# Fitting a nanobody to a mixed polar and greasy site on a polyketide cyclase

This site on a Natrialbaceae polyketide cyclase puts hydrophobic side chains right beside charged ones, across helices and a short loop. A binder has to cover the greasy parts without stripping water from charges it cannot pair.

Target: MSDDRPVAVTLENRLMSNGYYVTDYEETDGGIDLTYEAVSESETVTSHEVGVVVRTVLTIDDEREDWNPGRLEVTSTTTDGSVRGRWHVEASWFRELAGGLSSLEFSERVLETVRTPLEE

Starting nanobody (VHH): QVQLQESGGGLVQPGGSLRLSCAASGFTIQGRIMSWVRQAPGEGREWVSSIFDVFNFIYYADSVKGRFTIARDNVKNTLYLLMDSLKSDDTAVYYCARTLPDYTELKSWGQGTQVTVSS

The two are predicted to dock like this:
């Protein structure tokens, strides 16, 4: 029997368990636009937290045979609302991972999308 | 059909080493959380280690940190557990499993391989 909780609820709960507190969540055209805040010594988003969010989405996909992730847009903020970075995963990259794209190449693509305020 | 086949167990002396293998068929282990769990006689299942290869997340129970190493070979579709500095408390049947990250429910598991540590 499939889990009938909304994906948003599962995602938010699991990110909170990792110290990432969702402050905005929207679904658009099958994708997710996500904003979370983190308490961290780093002023910019780290590859570790990118991996935690991606892991969470991929494990929800594995749990729900009738759900696939679309495009994922992510904004990370400090607790006072300053942007720590933005990044995304294209919907096609999730499908390519399932079709044999290596985990290393997938991770490199995602990290190449990271943009931080310090890059001005 | 999904199958997991553990091997590599045996009898070793304290301080010894073993390498466990788990061959998976019917699904690919890439992009999934894979775990080792163990069960000693008369006890419940104890989580040992998990690996998620996207961004290389690796987790160990406190009781095995620094002694055990989880590894995987996606080409061979095989999960490994390298066990060093074995203690009598490590005696158990070891299972590899496909598990959910936030819950203890196992989606698939094998028949297990016996590890016995005794002098």
């Amino acid at each position: 029997m499939s889990d009938d909780r909304p994906v948003a609820v599962t995602l938010e709960n699991r990110l909170m368990s990792n110290g990432y507190y969702v402050t905005d969540y929207e679904e658009t055209d099958g994708g997710i636009d996500l904003t979370y805040e983190a308490v961290s010594e780093s002023e910019t988003v780290t590859s570790h937290e990118v991996g935690v969010v991606v892991r969470t989405v991929l494990t929800i996909d594995d749990e729900r045979e009738d759900w696939n992730p679309g495009r994922l847009e992510v904004t990370s903020t400090t607790t006072d609302g300053s942007v720590r970075g933005r990044w995304h995963v294209e919907a096609s990259w999730f499908r390519e991972l399932a079709g044999g794209l290596s985990s290393l190449e997938f991770s490199e693509r995602v990290l190449e999308t990271v943009r931080t305020p310090l890059e001005e | 059909q999904v199958q997991l086949q553990e091997s590599g167990g045996g009898l070793v002396q304290p301080g010894g080493s073993l390498r466990l293998s788990c061959a998976a068929s019917g699904f690919t282990i890439q992009g999934r959380i894979m775990s080792w769990v163990r069960q000693a006689p008369g006890e419940g299942r104890e989580w040992v280690s998990s690996i998620f290869d996207v961004f290389n997340f690796i987790y160990y129970a406190d009781s095995v940190k620094g002694r055990f190493t989880i590894a995987r070979d996606n080409v061979k579709n095989t999960l490994y557990l390298l066990m060093d500095s074995l203690k009598s408390d490590d005696t158990a049947v070891y299972y590899c499993a496909r598990t959910l990250p936030d819950y203890t429910e196992l989606k698939s598991w094998g028949q297990g391989t016996q590890v016995t540590v005794s002098s």

All structures and binding changes here come from computation, not measurement. Numbering is sequential along each chain, not an antibody scheme. Each round mutates the reference, meaning the best binder so far.

## Round 1: F57H

F57, in the binder's CDR2, lies against target H48, G51, V52 and R55. For F57H, predicted binding shows a loss relative to the reference. No reliable pose emerges, but the smaller, more polar histidine plausibly covers this helix less well.

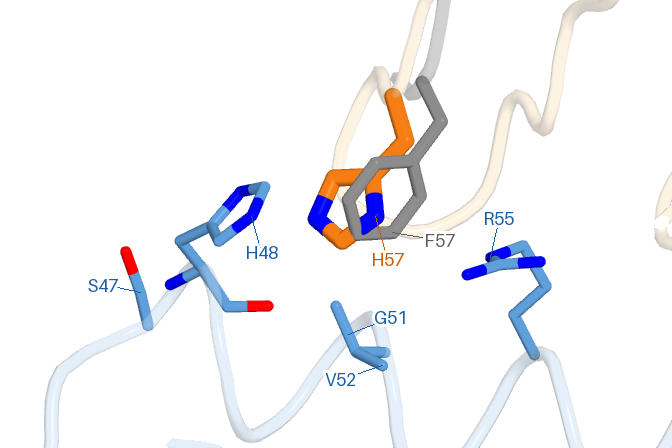
F57H, old side chain gray and new orange, with target S47, H48, G51, V52 and R55 in blue. These views use one predicted model apiece and draw its polar contacts as dashes; the text follows the consensus of the predictions, so the two can differ.

## Round 2: D53L, Y103D

D53 in CDR2 hydrogen-bonds to target S103, while Y103 in CDR3 grazes target R14. The modeled pair appears to impair binding severely. The docking is uncertain. Leucine cannot keep aspartate's hydrogen bond, though Y103D may share the blame.

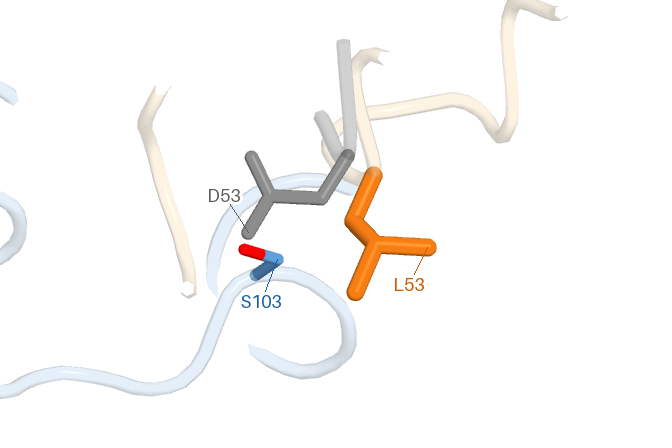
D53L beside target S103.

## Round 3: F52P, D53F, Y59W, Y103R

In CDR2, F52 rests on target R55 and L58, and D53 and Y59 hydrogen-bond to target S103 and R55 respectively. Y103 is peripheral. The prediction reads: probably a far worse binder. The model finds no convincing placement, perhaps because proline and larger rings disrupt several CDR2 contacts together.

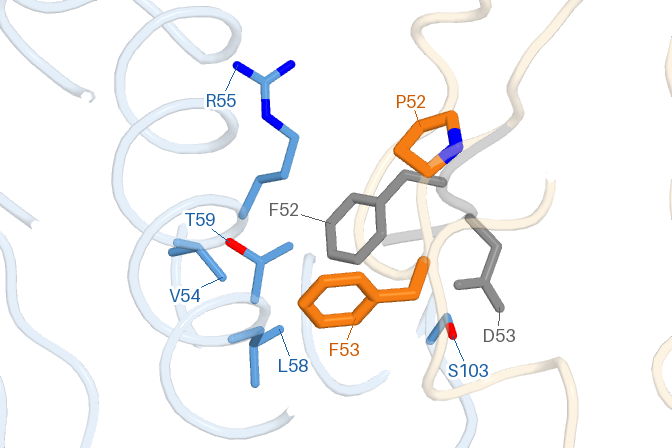
D53F and F52P overlaid on the reference pose, near target R55, L58 and S103.

## Round 4: I29F, Q30E, R32K, T99Q

In CDR1, Q30 hydrogen-bonds to the target's L101 backbone and R32 forms a salt bridge with its D62. I29 and T99 have no stable contacts. Carrying these mutations, the nanobody is predicted to bind more weakly.

E30 shifts to target S102 and the S103 backbone, K32 and Q99 only brush the target, and binder I33 leaves target T59. The lost contacts may matter, but no mutation is isolated.

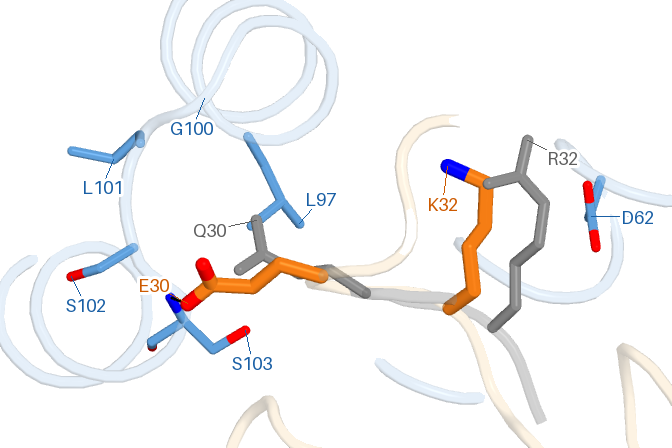
Q30E and R32K with target D62, L101, S102 and S103.

## Round 5: Q30N, R32K, L100P, L106A

Q30 and R32 hold target L101 and D62. In CDR3, L100 leans on target E63 and L106 has no regular partner. Here's what these mutations do: they keep predicted affinity about the same, so the reference stays.

N30 hydrogen-bonds to the target's L101 backbone and S103, which may offset the faint contact K32 and P100 make with target D62 and E63.

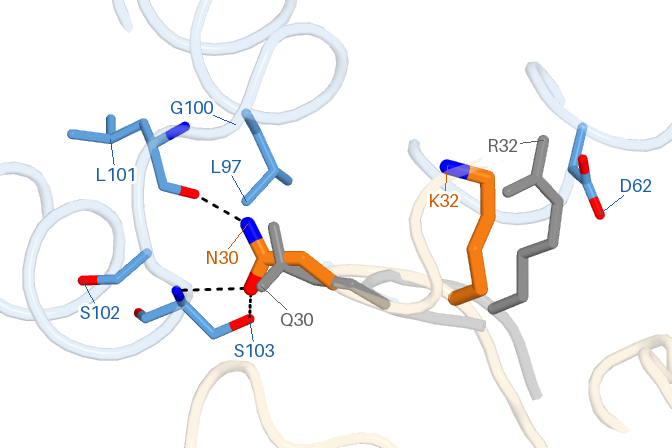
Q30N and R32K with target D62, L101 and S103.

## Round 6: F52R, F55L, P101S, D102I

F52 covers target R55 and L58, and F55 sits among target V50, G51, S107, V110 and L111. P101 meets target T59, while D102 has no lasting contact. Computed binding shows a large loss against the reference, with no dependable pose. Arginine could repel target R55, and leucine could underfill the hydrophobic patch.

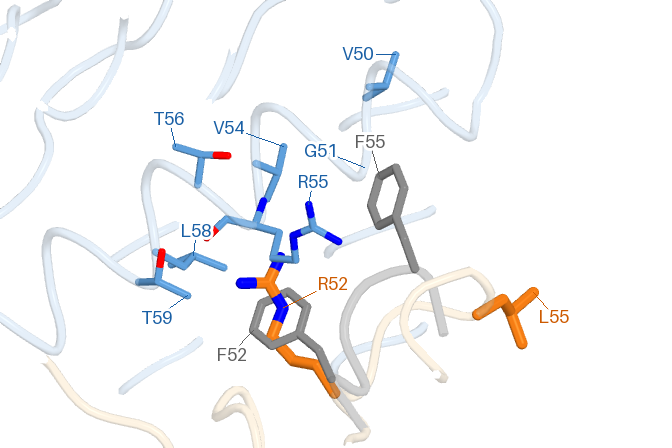
F55L and F52R overlaid on the reference pose, near target V50, G51, R55 and L58.

## Round 7: Q30G, F52Y, F57Y, P101F

Q30 bonds to the target loop, F52 and F57 both touch target R55, and P101 contacts target T59. In the model, this set appears to impair binding greatly. The geometry is unresolved, so buried hydroxyls, a missing Q30 bond and crowding by F101 remain only candidate explanations.

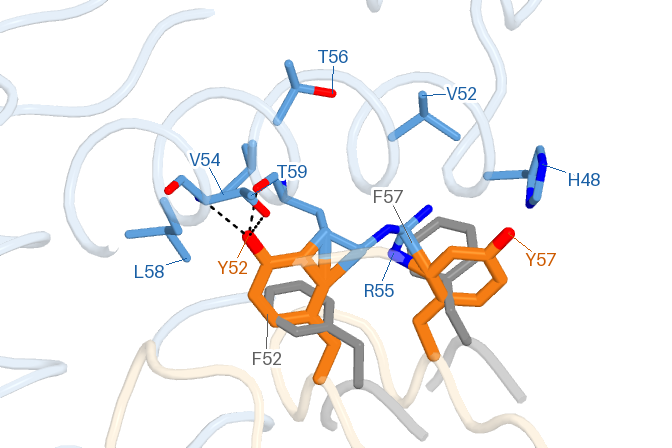
F57Y and F52Y with target H48, V52, R55 and L58.

## Round 8: I33W

I33 in CDR1 rests against target T59. The computed verdict on I33W: probably a far better binder, and it becomes the reference.

W33 keeps that contact, hydrogen-bonds to T59 and also reaches target R55. An indole offers a broad face and an NH donor, which likely suits neighboring arginine and threonine side chains. As the only mutation, it gets the credit.

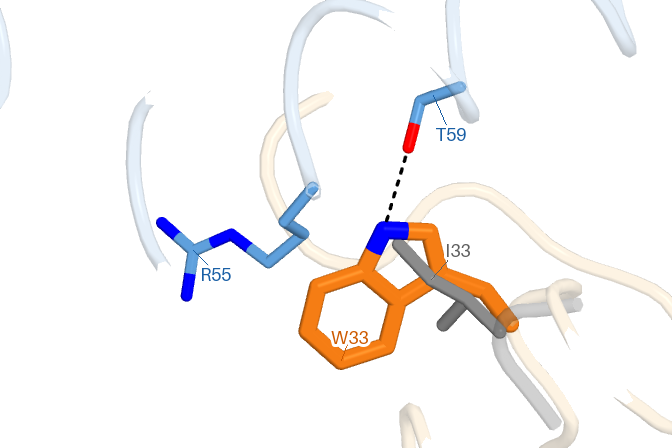
I33W with target R55 and T59.

## Round 9: R32S, K107I

R32 and CDR3's K107 both form salt bridges with target D62, and K107 also bonds to its backbone. With both replaced, the nanobody is expected to bind far more weakly. No pose is trustworthy, but removing both positive charges probably leaves that acid poorly matched.

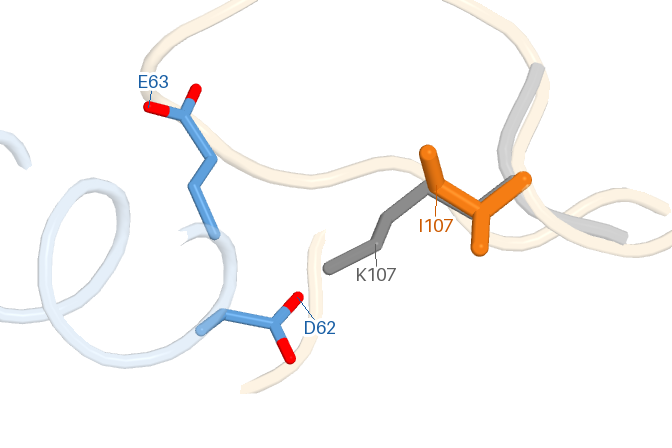
K107I overlaid on the reference pose, beside target D62 and E63.

## Round 10: W33F, R98S

W33 engages target R55 and T59, and R98 in CDR3 pairs with target D62. This combination sharply lowers predicted affinity and leaves the placement unclear. Phenylalanine lacks the indole's donor and serine lacks arginine's charge, but their effects cannot be separated.

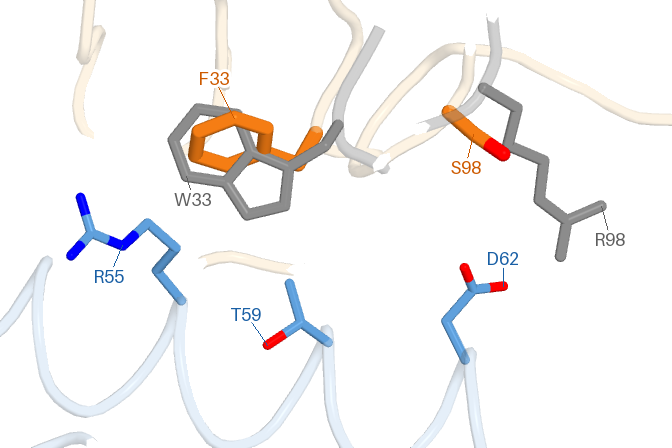
W33F and R98S with target R55, T59 and D62.

## Round 11: R32Q, Y59E

R32 pairs with target D62, and Y59 hydrogen-bonds to target R55. The predicted result is a large loss of binding. Glutamate near arginine looks attractive on paper, yet no credible pose supports that pairing. Losing the tyrosine ring or R32's charge could be responsible.

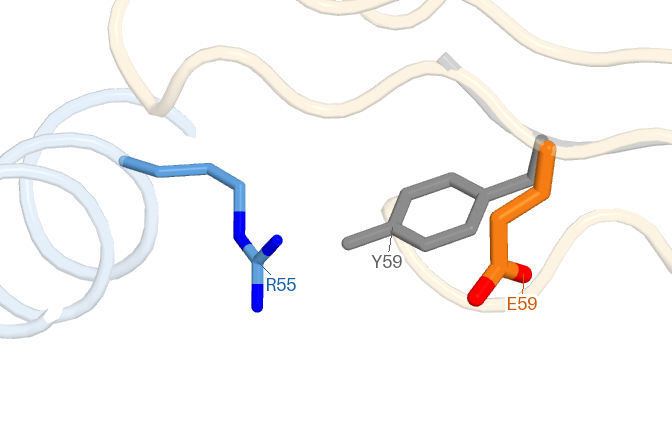
Y59E overlaid on the reference pose, beside target R55.

## Round 12: F57D

F57 spans target H48, G51, V52 and R55. Modeled alone, F57D appears to impair binding.

D57 forms a salt bridge with target R55 but abandons the other partners. Binder W33 and Y59 also lose hold of R55, although CDR2 gains backbone hydrogen bonds. The new polar contacts seem a poor trade for aromatic coverage.

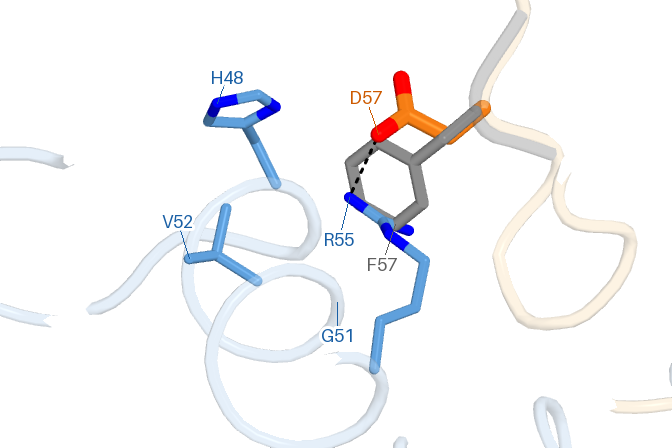
F57D with target H48, G51, V52 and R55.

## Round 13: Y103S

Binder Y103 has no persistent target contact in this reference. The prediction for Y103S: probably a neutral change, and it is not kept. Serine finds no partner either, consistent with a peripheral position, though binder F57 slips off target H48.

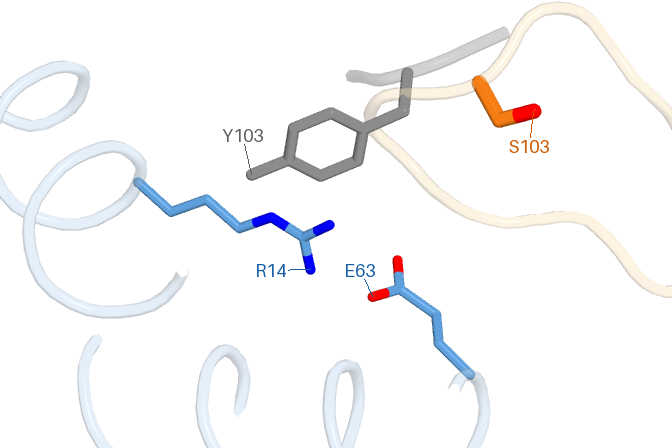
Y103S with target R14 and E63.

## Round 14: W33Y, V54Y, F55Y, F57H

W33 and F57 both contact target R55. Binder V54 nestles against target L58, L97 and F106, and F55 fills the patch around target V50 and L111. Carrying all four mutations, the nanobody is predicted to be a far weaker binder. It has no settled pose, and extra bulk and polarity in the hydrophobic center are plausible causes.

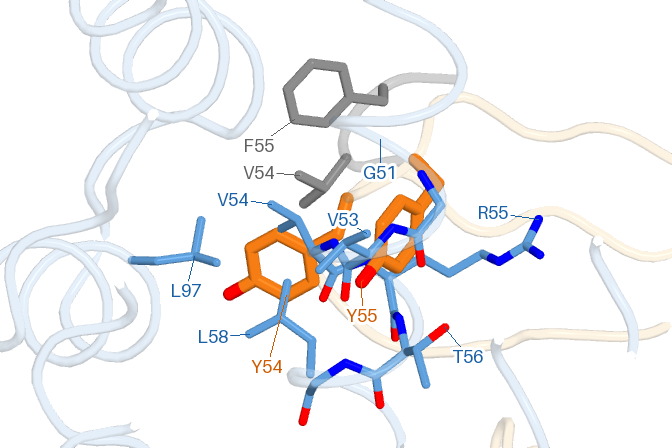
F55Y and V54Y overlaid on the reference pose, near target G51, V54, R55, L58 and L97.

## Round 15: R32K, T99G, Y103S, E105D

R32 bridges to target D62. In CDR3, T99 and Y103 lack steady partners and E105 skims target M1. Here's what the set does: it raises predicted affinity, and all four mutations carry forward.

K32 touches target D62 without the salt bridge, the other three make no stable contacts, and binder Q30 loses its packing against target S103. These contacts don't explain the gain.

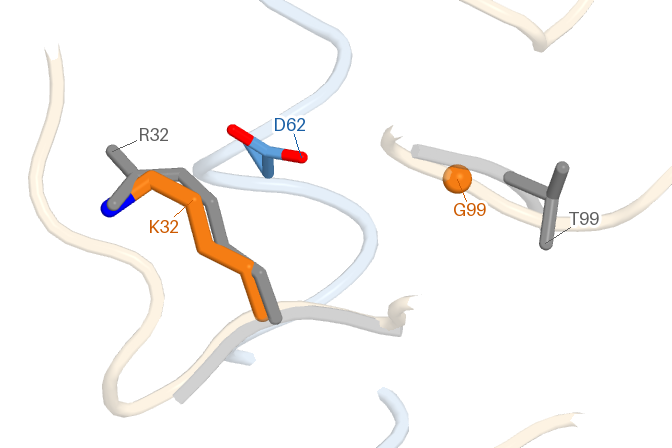
R32K and T99G with target D62.

## Round 16: F52Y, Y59W, D105E, K107S

F52 lies on target R55 and L58, and Y59 bonds to that arginine. D105 has no fixed partner, and K107 now only grazes target D62. Predicted binding falls far below the reference, without a reliable pose. F52Y and Y59W may crowd target R55, although neither is tested alone.

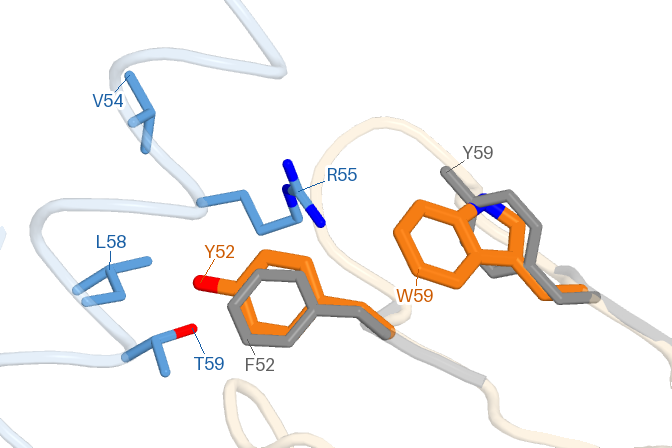
F52Y and Y59W with target V54, R55, L58 and T59.

## Round 17: Q30Y, D105K

Q30 now hydrogen-bonds to the target backbone at L97, L101 and S103, while D105 remains unpartnered. The modeled pair appears to impair binding heavily.

Y30 merely rests on target G100, and K105 makes no lasting contact. Losing the amide's hydrogen bonds is the likelier cause, and a restored salt bridge from binder K107 to target D62 apparently cannot compensate.

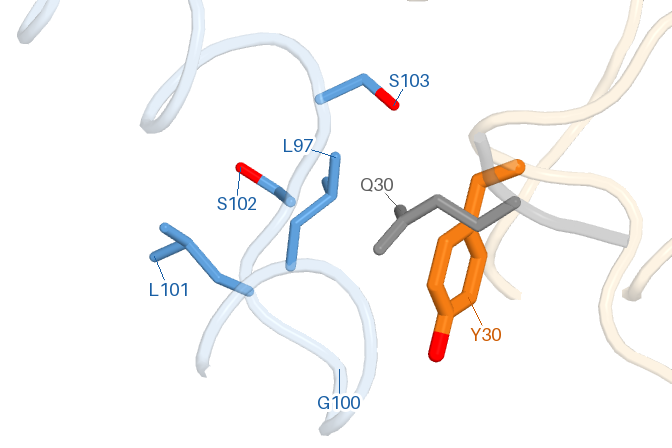
Q30Y with target L97, G100, L101, S102 and S103.

## Round 18: R98N, L106A

R98 forms a salt bridge with target D62, and L106 has no consistent contact. The computed call: probably a better binder, so both mutations are kept.

N98 hardly reaches D62 and A106 stays unengaged, but binder K107 gains a salt bridge to D62 and binder D53 settles against target S103. Lysine may be taking over from arginine, though neither mutation can be credited alone.

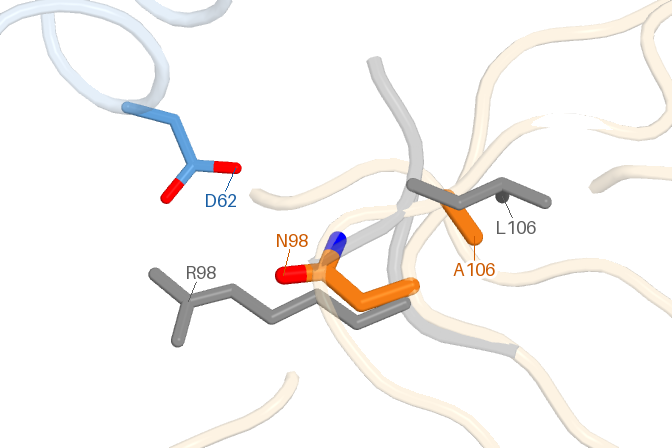
R98N and L106A with target D62.

## The best design

The top-ranked variant carries R32K, I33W, R98N, T99G, Y103S, E105D and L106A, and is predicted to bind far better than the start, with a confidently modeled interface.

Final sequence: QVQLQESGGGLVQPGGSLRLSCAASGFTIQGKWMSWVRQAPGEGREWVSSIFDVFNFIYYADSVKGRFTIARDNVKNTLYLLMDSLKSDDTAVYYCANGLPDSTDAKSWGQGTQVTVSS

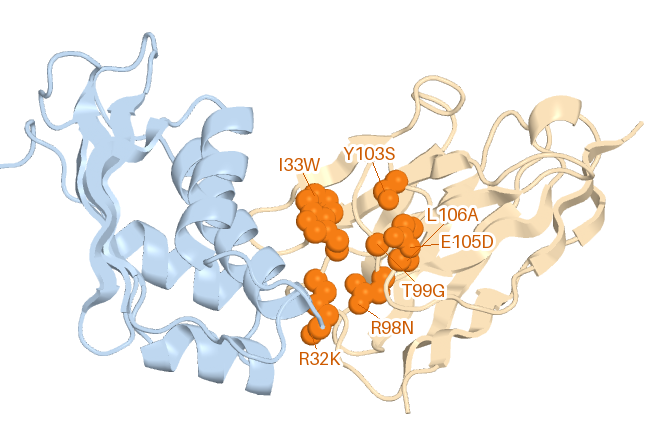
The final complex, target pale blue and binder pale orange, with side chains that differ from the start as orange spheres.

## What this target wants

The predictions favor a hydrophobic CDR2 center, with binder F52, V54, F55 and F57 covering the target helices. Tryptophan at binder position 33, against target R55 and T59, gives the clearest single predicted gain.

Around that center, they favor well-placed polar groups: an amide at binder position 30 for the target loop's backbone, D53 for target S103, and Y59 for target R55. Target D62 seems to want positive charge nearby, for which binder K32 and K107 suffice. Binder positions 103 and 106 appear to tolerate small side chains.

The models argue against histidine or aspartate at binder position 57, even when a salt bridge results. With less certainty, because those mutations come in groups, they also disfavor adding hydroxyls to the central phenylalanines, replacing the amide at 30, and removing the charges at 32 and 107 together.